# Designing a minibinder against stage V sporulation protein G

Stage V sporulation protein G is a small bacterial protein, and the target here was a form from Eubacteriales, possibly a single domain of it. The binding site was a patch of strands flanked by loops, and the binder was a helical protein of 79 residues. All structures and binding effects described below were computed, so however plausible they seem, they remain untested predictions.

Target sequence: MEITNIKVRPVEGMPRLKAYASIVLDNQLAINDMMVIQTDHGLCVEFPKTKRVKKAGWELVAPLNRKTRYGMQTQILEAYRSTTENKIA

Starting binder sequence: MSAGERRARFDRIFERNFSRLASERIVRRAARRPRSRLRLIARLTRILARIMARRGFADVPRERVQVAVERQMVRLLSQ

Here is the predicted structure of the unmutated complex.
Amino acid sequence: MEITNIKVRPVEGMPRLKAYASIVLDNQLAINDMMVIQTDHGLCVEFPKTKRVKKAGWELVAPLNRKTRYGMQTQILEAYRSTTENKIA
Amino acid sequence: MSAGERRARFDRIFERNFSRLASERIVRRAARRPRSRLRLIARLTRILARIMARRGFADVPRERVQVAVERQMVRLLSQ
């Protein structure tokens, strides 16, 4: 399973919410409404969550293991950095 | 209460109180200038953090309240 496209929509002027992101998996499945968030420990990616009472707090779409989550986060954050043109090492 | 039910209650209370404190007009006016925007974010975060703490969410870091404020502002600005 591979990310075949990443779209990042930067959010300007907000200290913590830095971008919305969408990905496409294997040219077949899209995940929308992901967020890039500035935390005290660096940037992270939040997956979409349900607001339904019985399922509140569940990610609507979630990686099933740490390797997958980390790999997806890394790729999305790289795309965010490229999109914001922050290329300074 | 489950973590999910707690999250839903947070969002409902938060969104209601945000709407009372910040209209679309207020948010758009503050957004015209970066300093005005940051001041509004800081003020709303302080007020909403206090409100949410009184409603049983004192354990939620102010950082997370600020993210929620920023999300609501972006929603209004994108209309």

In the starting model, helix 4 of the binder lay against the target's M14 to L17 loop and reached the strand residues M35, I37 and E46. Helix 3 met the same loop at G13 to P15, while helix 1 faced a second target loop, around K51 to G57. Each variant was made from the best design so far, called the baseline, and was compared with it. Mutated positions always belong to the binder.

## The helix 4 face and its surroundings

The first variant combined E to P at position 63 with E to Y at position 70, and was predicted to be a large regression from the baseline. Both glutamates lay in helix 4. E63 had rested against the target's R16 and T39 and made a hydrogen bond to the backbone of D40. E70 had nestled against target residues M14, P15 and R16, with hydrogen bonds to the backbone of R16 and L17. The variant could not be placed reliably on the target, so its contacts were unknown. Proline restricts the backbone and tyrosine cannot mimic a compact carboxylate, so either mutation could have been responsible. The starting design remained the baseline.

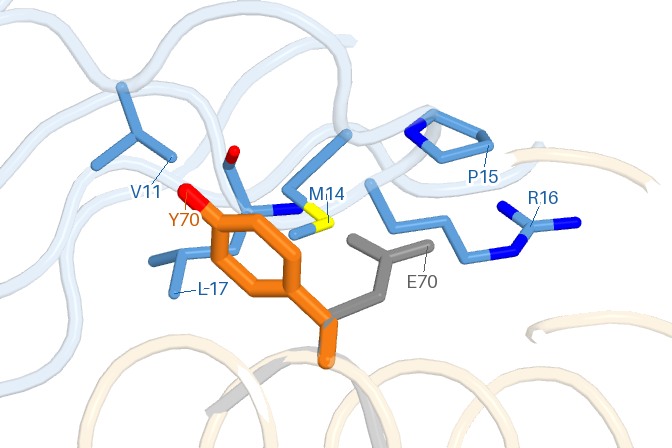
E to Y at position 70, overlaid on the baseline pose near target residues M14 to L17, with the old side chain in gray, the new one in orange and the target's residues in blue. Each close-up shows one of several predicted models, with close polar atoms joined by dashes; the text goes by what most predictions agree on, which may be fewer bonds.

The variant with A to Y at position 8 and V to F at position 74 was predicted to bind more tightly than the baseline. In helix 1, A8 had reached only the target's A56, whereas tyrosine also lay against K51 and R52. In helix 4, V74 had touched the target's M14 and L17, and phenylalanine now met V11, L17 and Y20. The binder's R37 and M73 lost contact with M14. An aromatic ring plausibly covered the nonpolar patch around the target's L17 better than valine, but the gain could not be divided between the mutations. Both were carried forward.

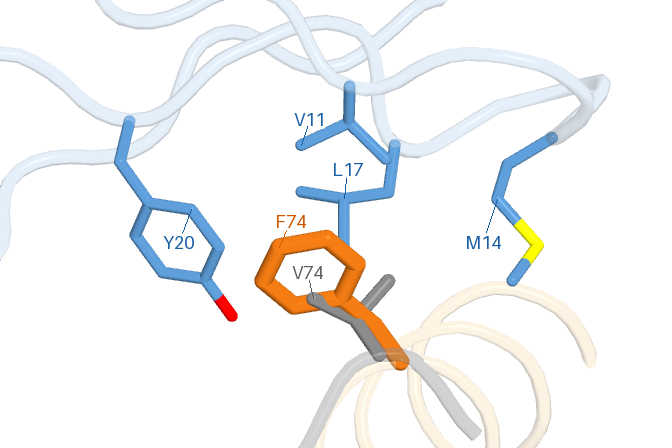
V to F at position 74, with target residues V11, M14, L17 and Y20.

A mutation of I to R at position 47 seemed, in the prediction, not to matter for binding. Neither side chain at this helix 3 position kept a stable contact with the target, which probably explains why so marked a change in chemistry had so little effect. The baseline kept its isoleucine.

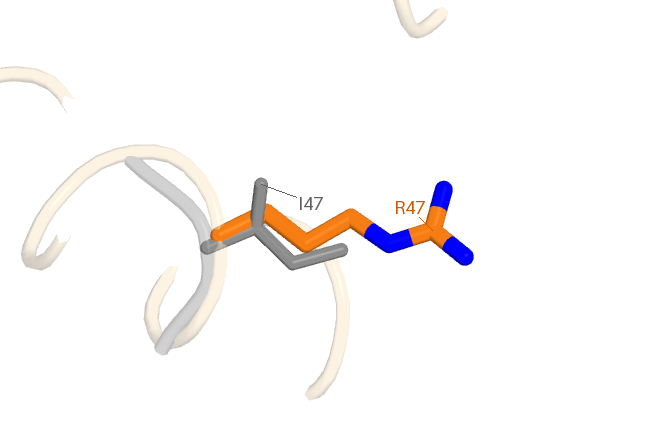
I to R at position 47, with no target residue near enough to be shown.

With R to I at position 71, predicted binding appeared enhanced. The arginine, in helix 4, had lain against the target's M35 while holding its positive charge near the target's K51. Isoleucine kept the M35 contact without that charge, and the binder's E63 also settled against the target's D40. The likely lesson is that this position benefited from a nonpolar partner for methionine and from relief of repulsion with lysine. This variant became the baseline.

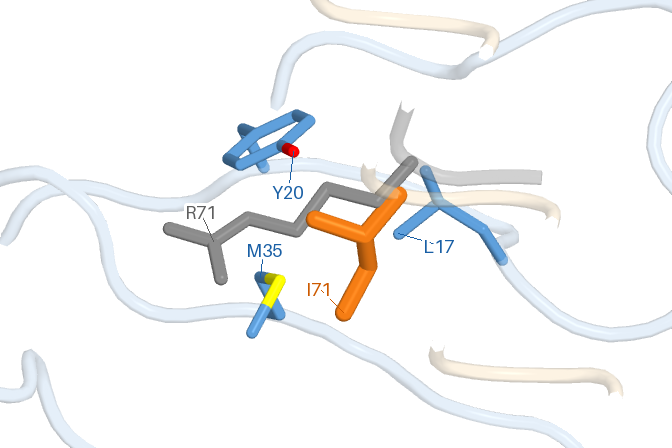
R to I at position 71, with target residues L17, Y20 and M35.

## Helix 1 and the target's lysine-rich loop

For Y to F at position 8 together with R to L at position 64, the computed result was weaker binding. In the current baseline Y8 only grazed the target's K51 and V53, and phenylalanine made firmer contact, with V53 and A56. In helix 4, however, R64 had formed a salt bridge with the target's E46, and leucine found no lasting partner. Loss of that charge pair was the more obvious explanation, although neither mutation was tested alone. The pair was discarded.

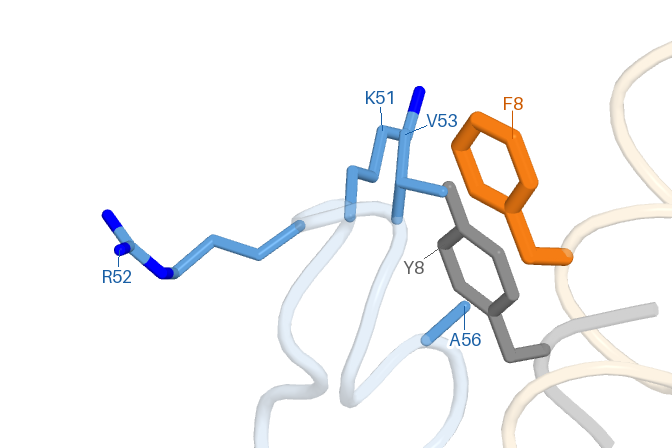
Y to F at position 8, with target residues K51, R52, V53 and A56.

Introduced together, G to N at position 4 and Y to D at position 8 were a setback for predicted binding. Near the start of helix 1, asparagine rested on the target's A56 and G57, which glycine had only brushed along with W58. Aspartate at position 8 made glancing contact with the target's V53, K54 and K55. A negative charge might have been expected to suit these lysines, but no salt bridge appeared. Losing the aromatic ring may have cost something, or asparagine may have fitted poorly. Neither mutation was kept.

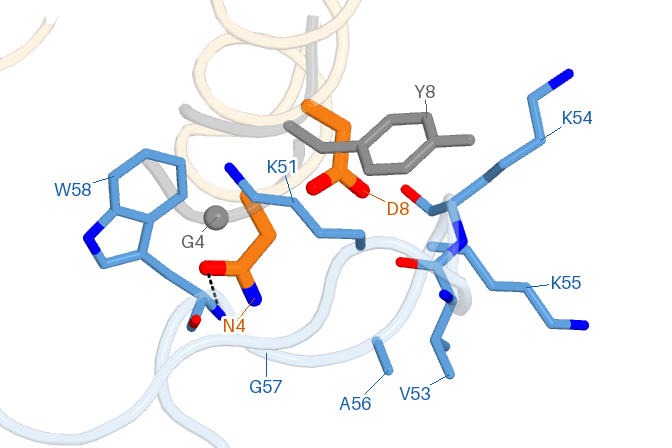
G to N at position 4 and Y to D at position 8, with target residues K51 and V53 to W58.

Changing G to A at position 4 gave essentially no predicted change from the baseline. The added methyl group sat against the target's W58, where glycine had hardly made contact. Alanine also generally suits a helix better than glycine, but any advantage at this edge of the interface was evidently too small to show. Glycine stayed.

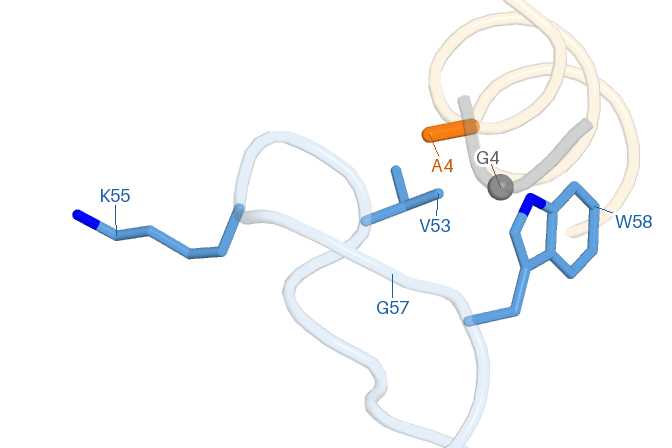
G to A at position 4, with target residues V53, K55, G57 and W58.

The variant with R to D at position 7 and Q to G at position 66 was predicted to bind less tightly than the baseline. R7, in helix 1, had leaned on the target's W58, close to the like charge of K49. Aspartate removed that repulsion and touched G57 instead. In helix 4, Q66 had lain along the target's R16, which glycine scarcely reached. R16 also changed partners, losing its packing and salt bridge with the binder's E63 and pairing with E70. Poorer support for R16, or the flexibility of glycine within a helix, may have outweighed any electrostatic benefit. The baseline was unchanged.

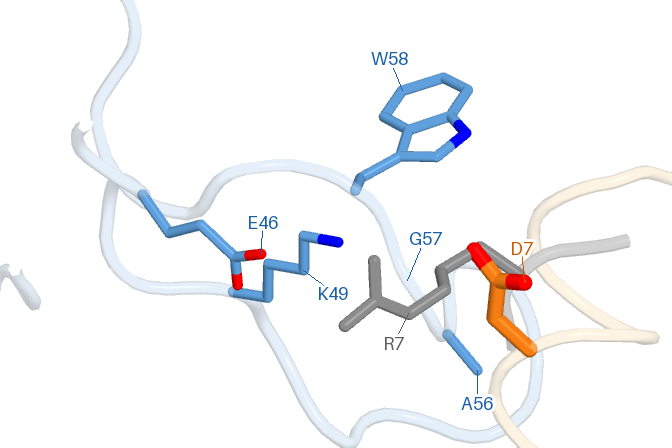
R to D at position 7, with target residues E46, K49, A56, G57 and W58.

## The rim at helix 3 and the middle of helix 4

Judging by the model, R to T at position 37 seemed to make little difference to binding. The arginine had extended from helix 3 to the target's G13, and the shorter threonine only skimmed that residue. This contact at the rim therefore appeared to contribute little. The mutation was not adopted.

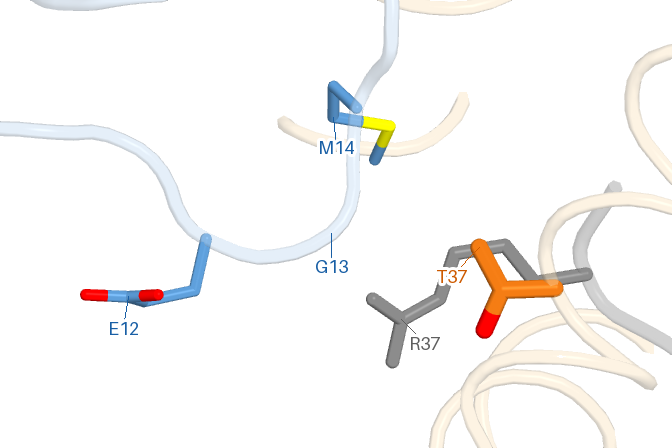
R to T at position 37, with target residues E12, G13 and M14.

When R to K at position 37 was combined with I to R at position 71, predicted binding appeared diminished. Lysine kept the contact with the target's G13, the restored arginine still lay on M35, and the binder's Y8 gained a contact with the target's K54. These contacts did not explain the decline. However, position 37 had tolerated threonine, and isoleucine had outperformed arginine at position 71 when tested alone, so the reversion was the likelier cause. The baseline retained R37 and I71.

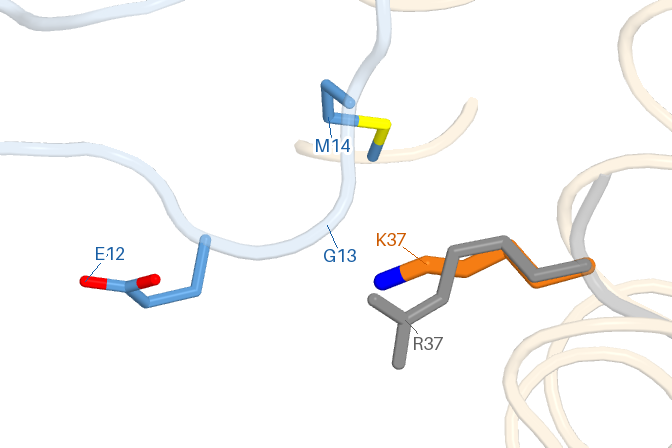
R to K at position 37, with target residues E12, G13 and M14.

Much weaker binding was computed for Q to W at position 66 with I to S at position 71. These helix 4 residues had contacted the target's R16 and M35, respectively, and the variant yielded no dependable arrangement of the complex. Tryptophan may have been too bulky beside R16, and the small, polar serine may have left M35 uncovered, but the two possibilities could not be separated. Both mutations were dropped.

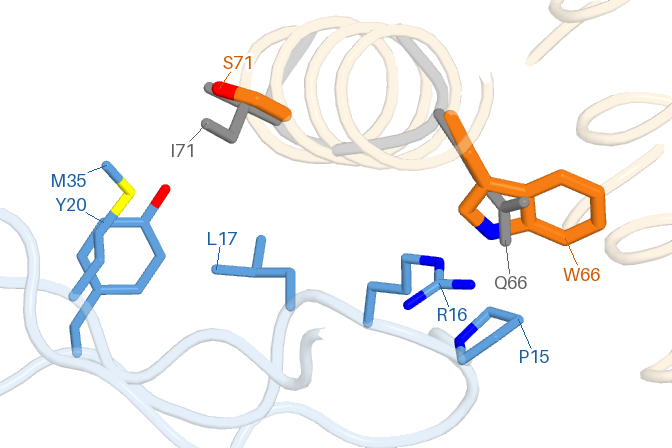
I to S at position 71 and Q to W at position 66, overlaid on the baseline pose with target residues P15, R16, L17, Y20 and M35.

The pairing of Q to M at position 66 and F to L at position 74 set predicted binding back. Methionine kept the contact with the target's R16 and added P15. Leucine still met the target's V11 and L17, but touched M14 in place of Y20. Elsewhere, the binder's R7 gained contact with the target's A56, and its E63 no longer packed against D40. Like valine before it, leucine failed to reach Y20, which suggested that the aromatic ring mattered, although methionine could also have contributed. The baseline stood.

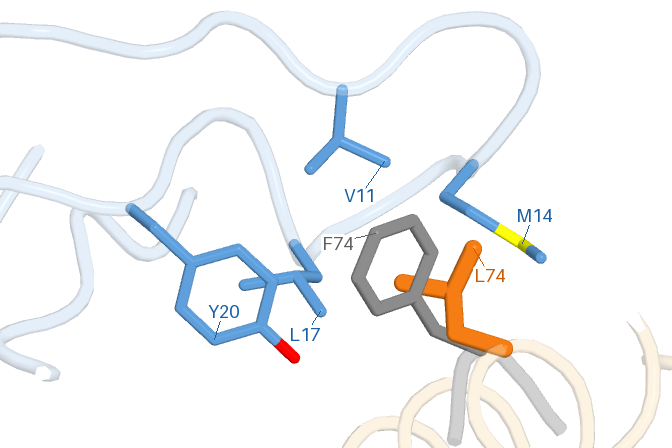
F to L at position 74, with target residues V11, M14, L17 and Y20.

## Helix 4 along the target's R16 loop

On its own, E to P at position 70 was a large predicted regression from the baseline, and no trustworthy binding geometry emerged. Proline could not supply the glutamate's hydrogen bonds to the backbone of the target's R16 and L17. It was also likely to distort helix 4, so this variant could not distinguish the loss of those bonds from damage to the helix. It was rejected.

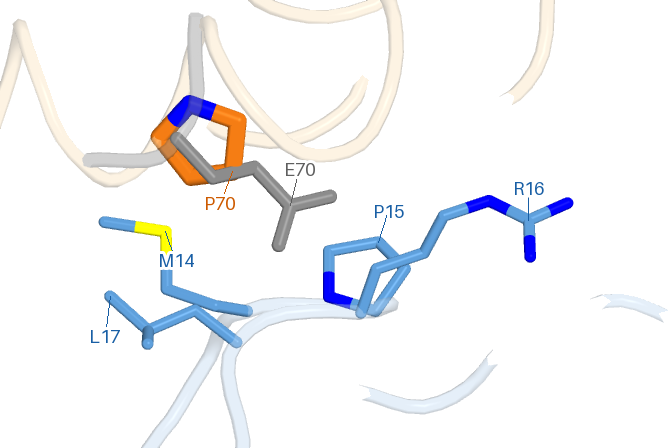
E to P at position 70, overlaid on the baseline pose with target residues M14, P15, R16 and L17.

A variant carrying R to I at position 7 and E to D at position 63 was expected to bind less tightly than the baseline. Isoleucine removed the charge near the target's K49 and rested on A56 and G57 instead of W58. Aspartate, one methylene shorter than glutamate, still touched the target's R16, but lost the salt bridge to it, the packing against T39 and D40, and the hydrogen bond to the D40 backbone. Its charge remained near that of D40. Either mutation might have caused the decline, and the variant was set aside.

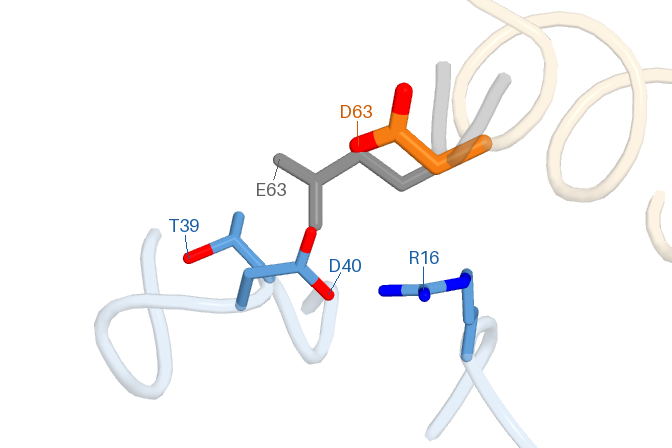
E to D at position 63, with target residues R16, T39 and D40.

The same E to D mutation at position 63, now with A to L at position 68, seemed to help predicted binding. D63 gave up the same interactions as before, and neither alanine nor leucine at position 68 held a contact with the target. The only gain was between the binder's R7 and the target's A56, so the contacts offered little explanation. Leucine may have steadied helix 4 within the binder, but it was never tested alone. The result did suggest that the extra interactions of E63 were dispensable, and it cast more suspicion on the loss of R7 in the preceding variant. D63 and L68 both entered the baseline.

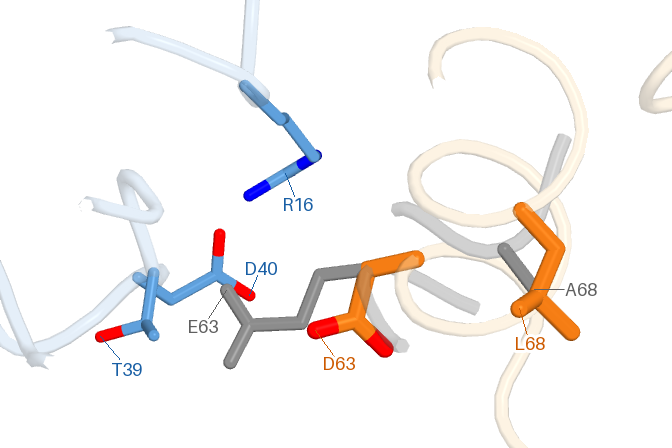
E to D at position 63 and A to L at position 68, with target residues R16, T39 and D40.

In the presence of E to Q at position 70, predicted binding appeared greatly diminished, and the binder's placement became uncertain. Glutamine is nearly the size of glutamate and is comfortable in a helix, so bulk and backbone distortion were unlikely explanations. It does, however, lose the negative charge and exchange one acceptor oxygen for a donor amino group. The backbone NH groups of the target's R16 and L17 probably needed the carboxylate itself. E70 was retained.

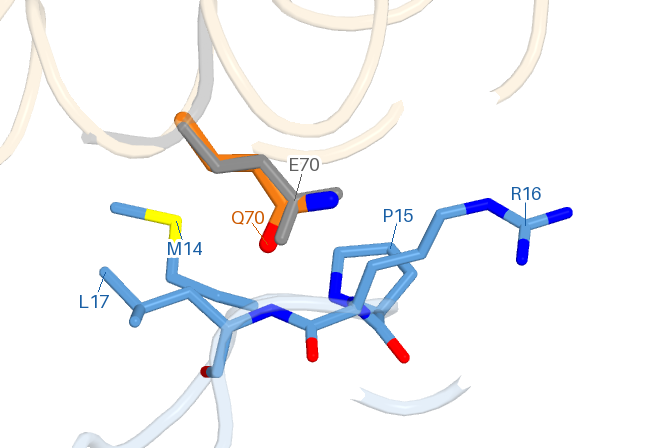
E to Q at position 70, overlaid on the baseline pose with target residues M14, P15, R16 and L17.

The calculation for E to M at position 70 with L to R at position 77 gave far weaker binding, again without a credible model of the complex. L77, farther along helix 4, had made only light contact with the target's M14. Methionine could match the reach of E70 but not its hydrogen bonding. Its failure would fit every other replacement at that position, although a contribution from R77 could not be excluded. Neither mutation was carried forward.

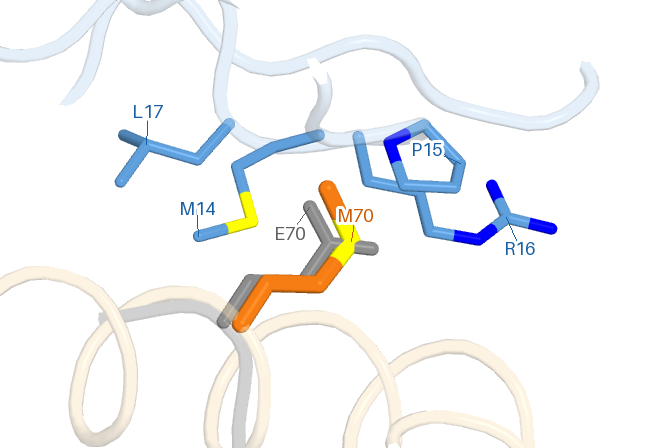
E to M at position 70, overlaid on the baseline pose with target residues M14, P15, R16 and L17.

## What the target wants from a binder

The best design was the variant that introduced D63 and L68, and it also carried Y8, I71 and F74. It was predicted to bind far better than the starting design, with a confidently modelled interface.

Final binder sequence: MSAGERRYRFDRIFERNFSRLASERIVRRAARRPRSRLRLIARLTRILARIMARRGFADVPRDRVQVLVEIQMFRLLSQ

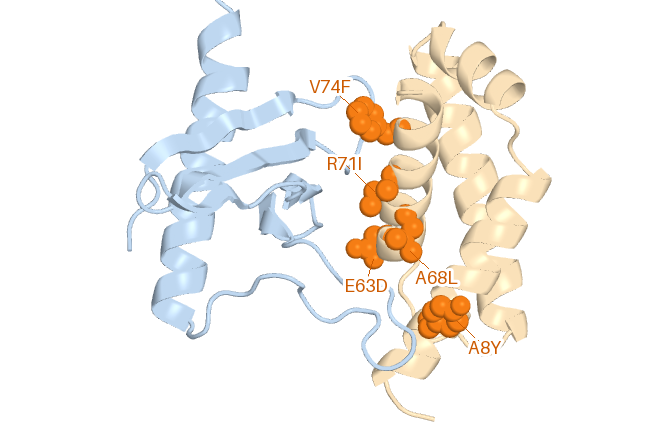
The whole final complex, with the target in pale blue, the binder in pale orange and the side chains that differ from the start as orange spheres.

The predictions favored an interface carried by helix 4, with a glutamate at position 70 hydrogen bonded to the backbone of the target's R16 and L17. Beside it they favored nonpolar side chains: isoleucine at position 71 against the target's M35 and, on evidence from paired mutations, phenylalanine at position 74 against V11, L17 and Y20. The binder's V67, never varied, lay against the target's R16 and I37. Paired mutations also supported keeping R64 opposite the target's E46 and Q66 along R16. Position 63 accepted either acidic residue, with aspartate favored in the company of L68.

Outside helix 4, the better models kept R7 and Y8 against the target loop around A56, and the untested E15 paired with the target's K51. Positions 4, 37 and 47 tolerated the single mutations tried but gained nothing from them. Above all, the predictions argued against replacing E70, even with glutamine. They also disfavored arginine at position 71, near the target's K51, and variants that put proline or glycine into the binding face of helix 4.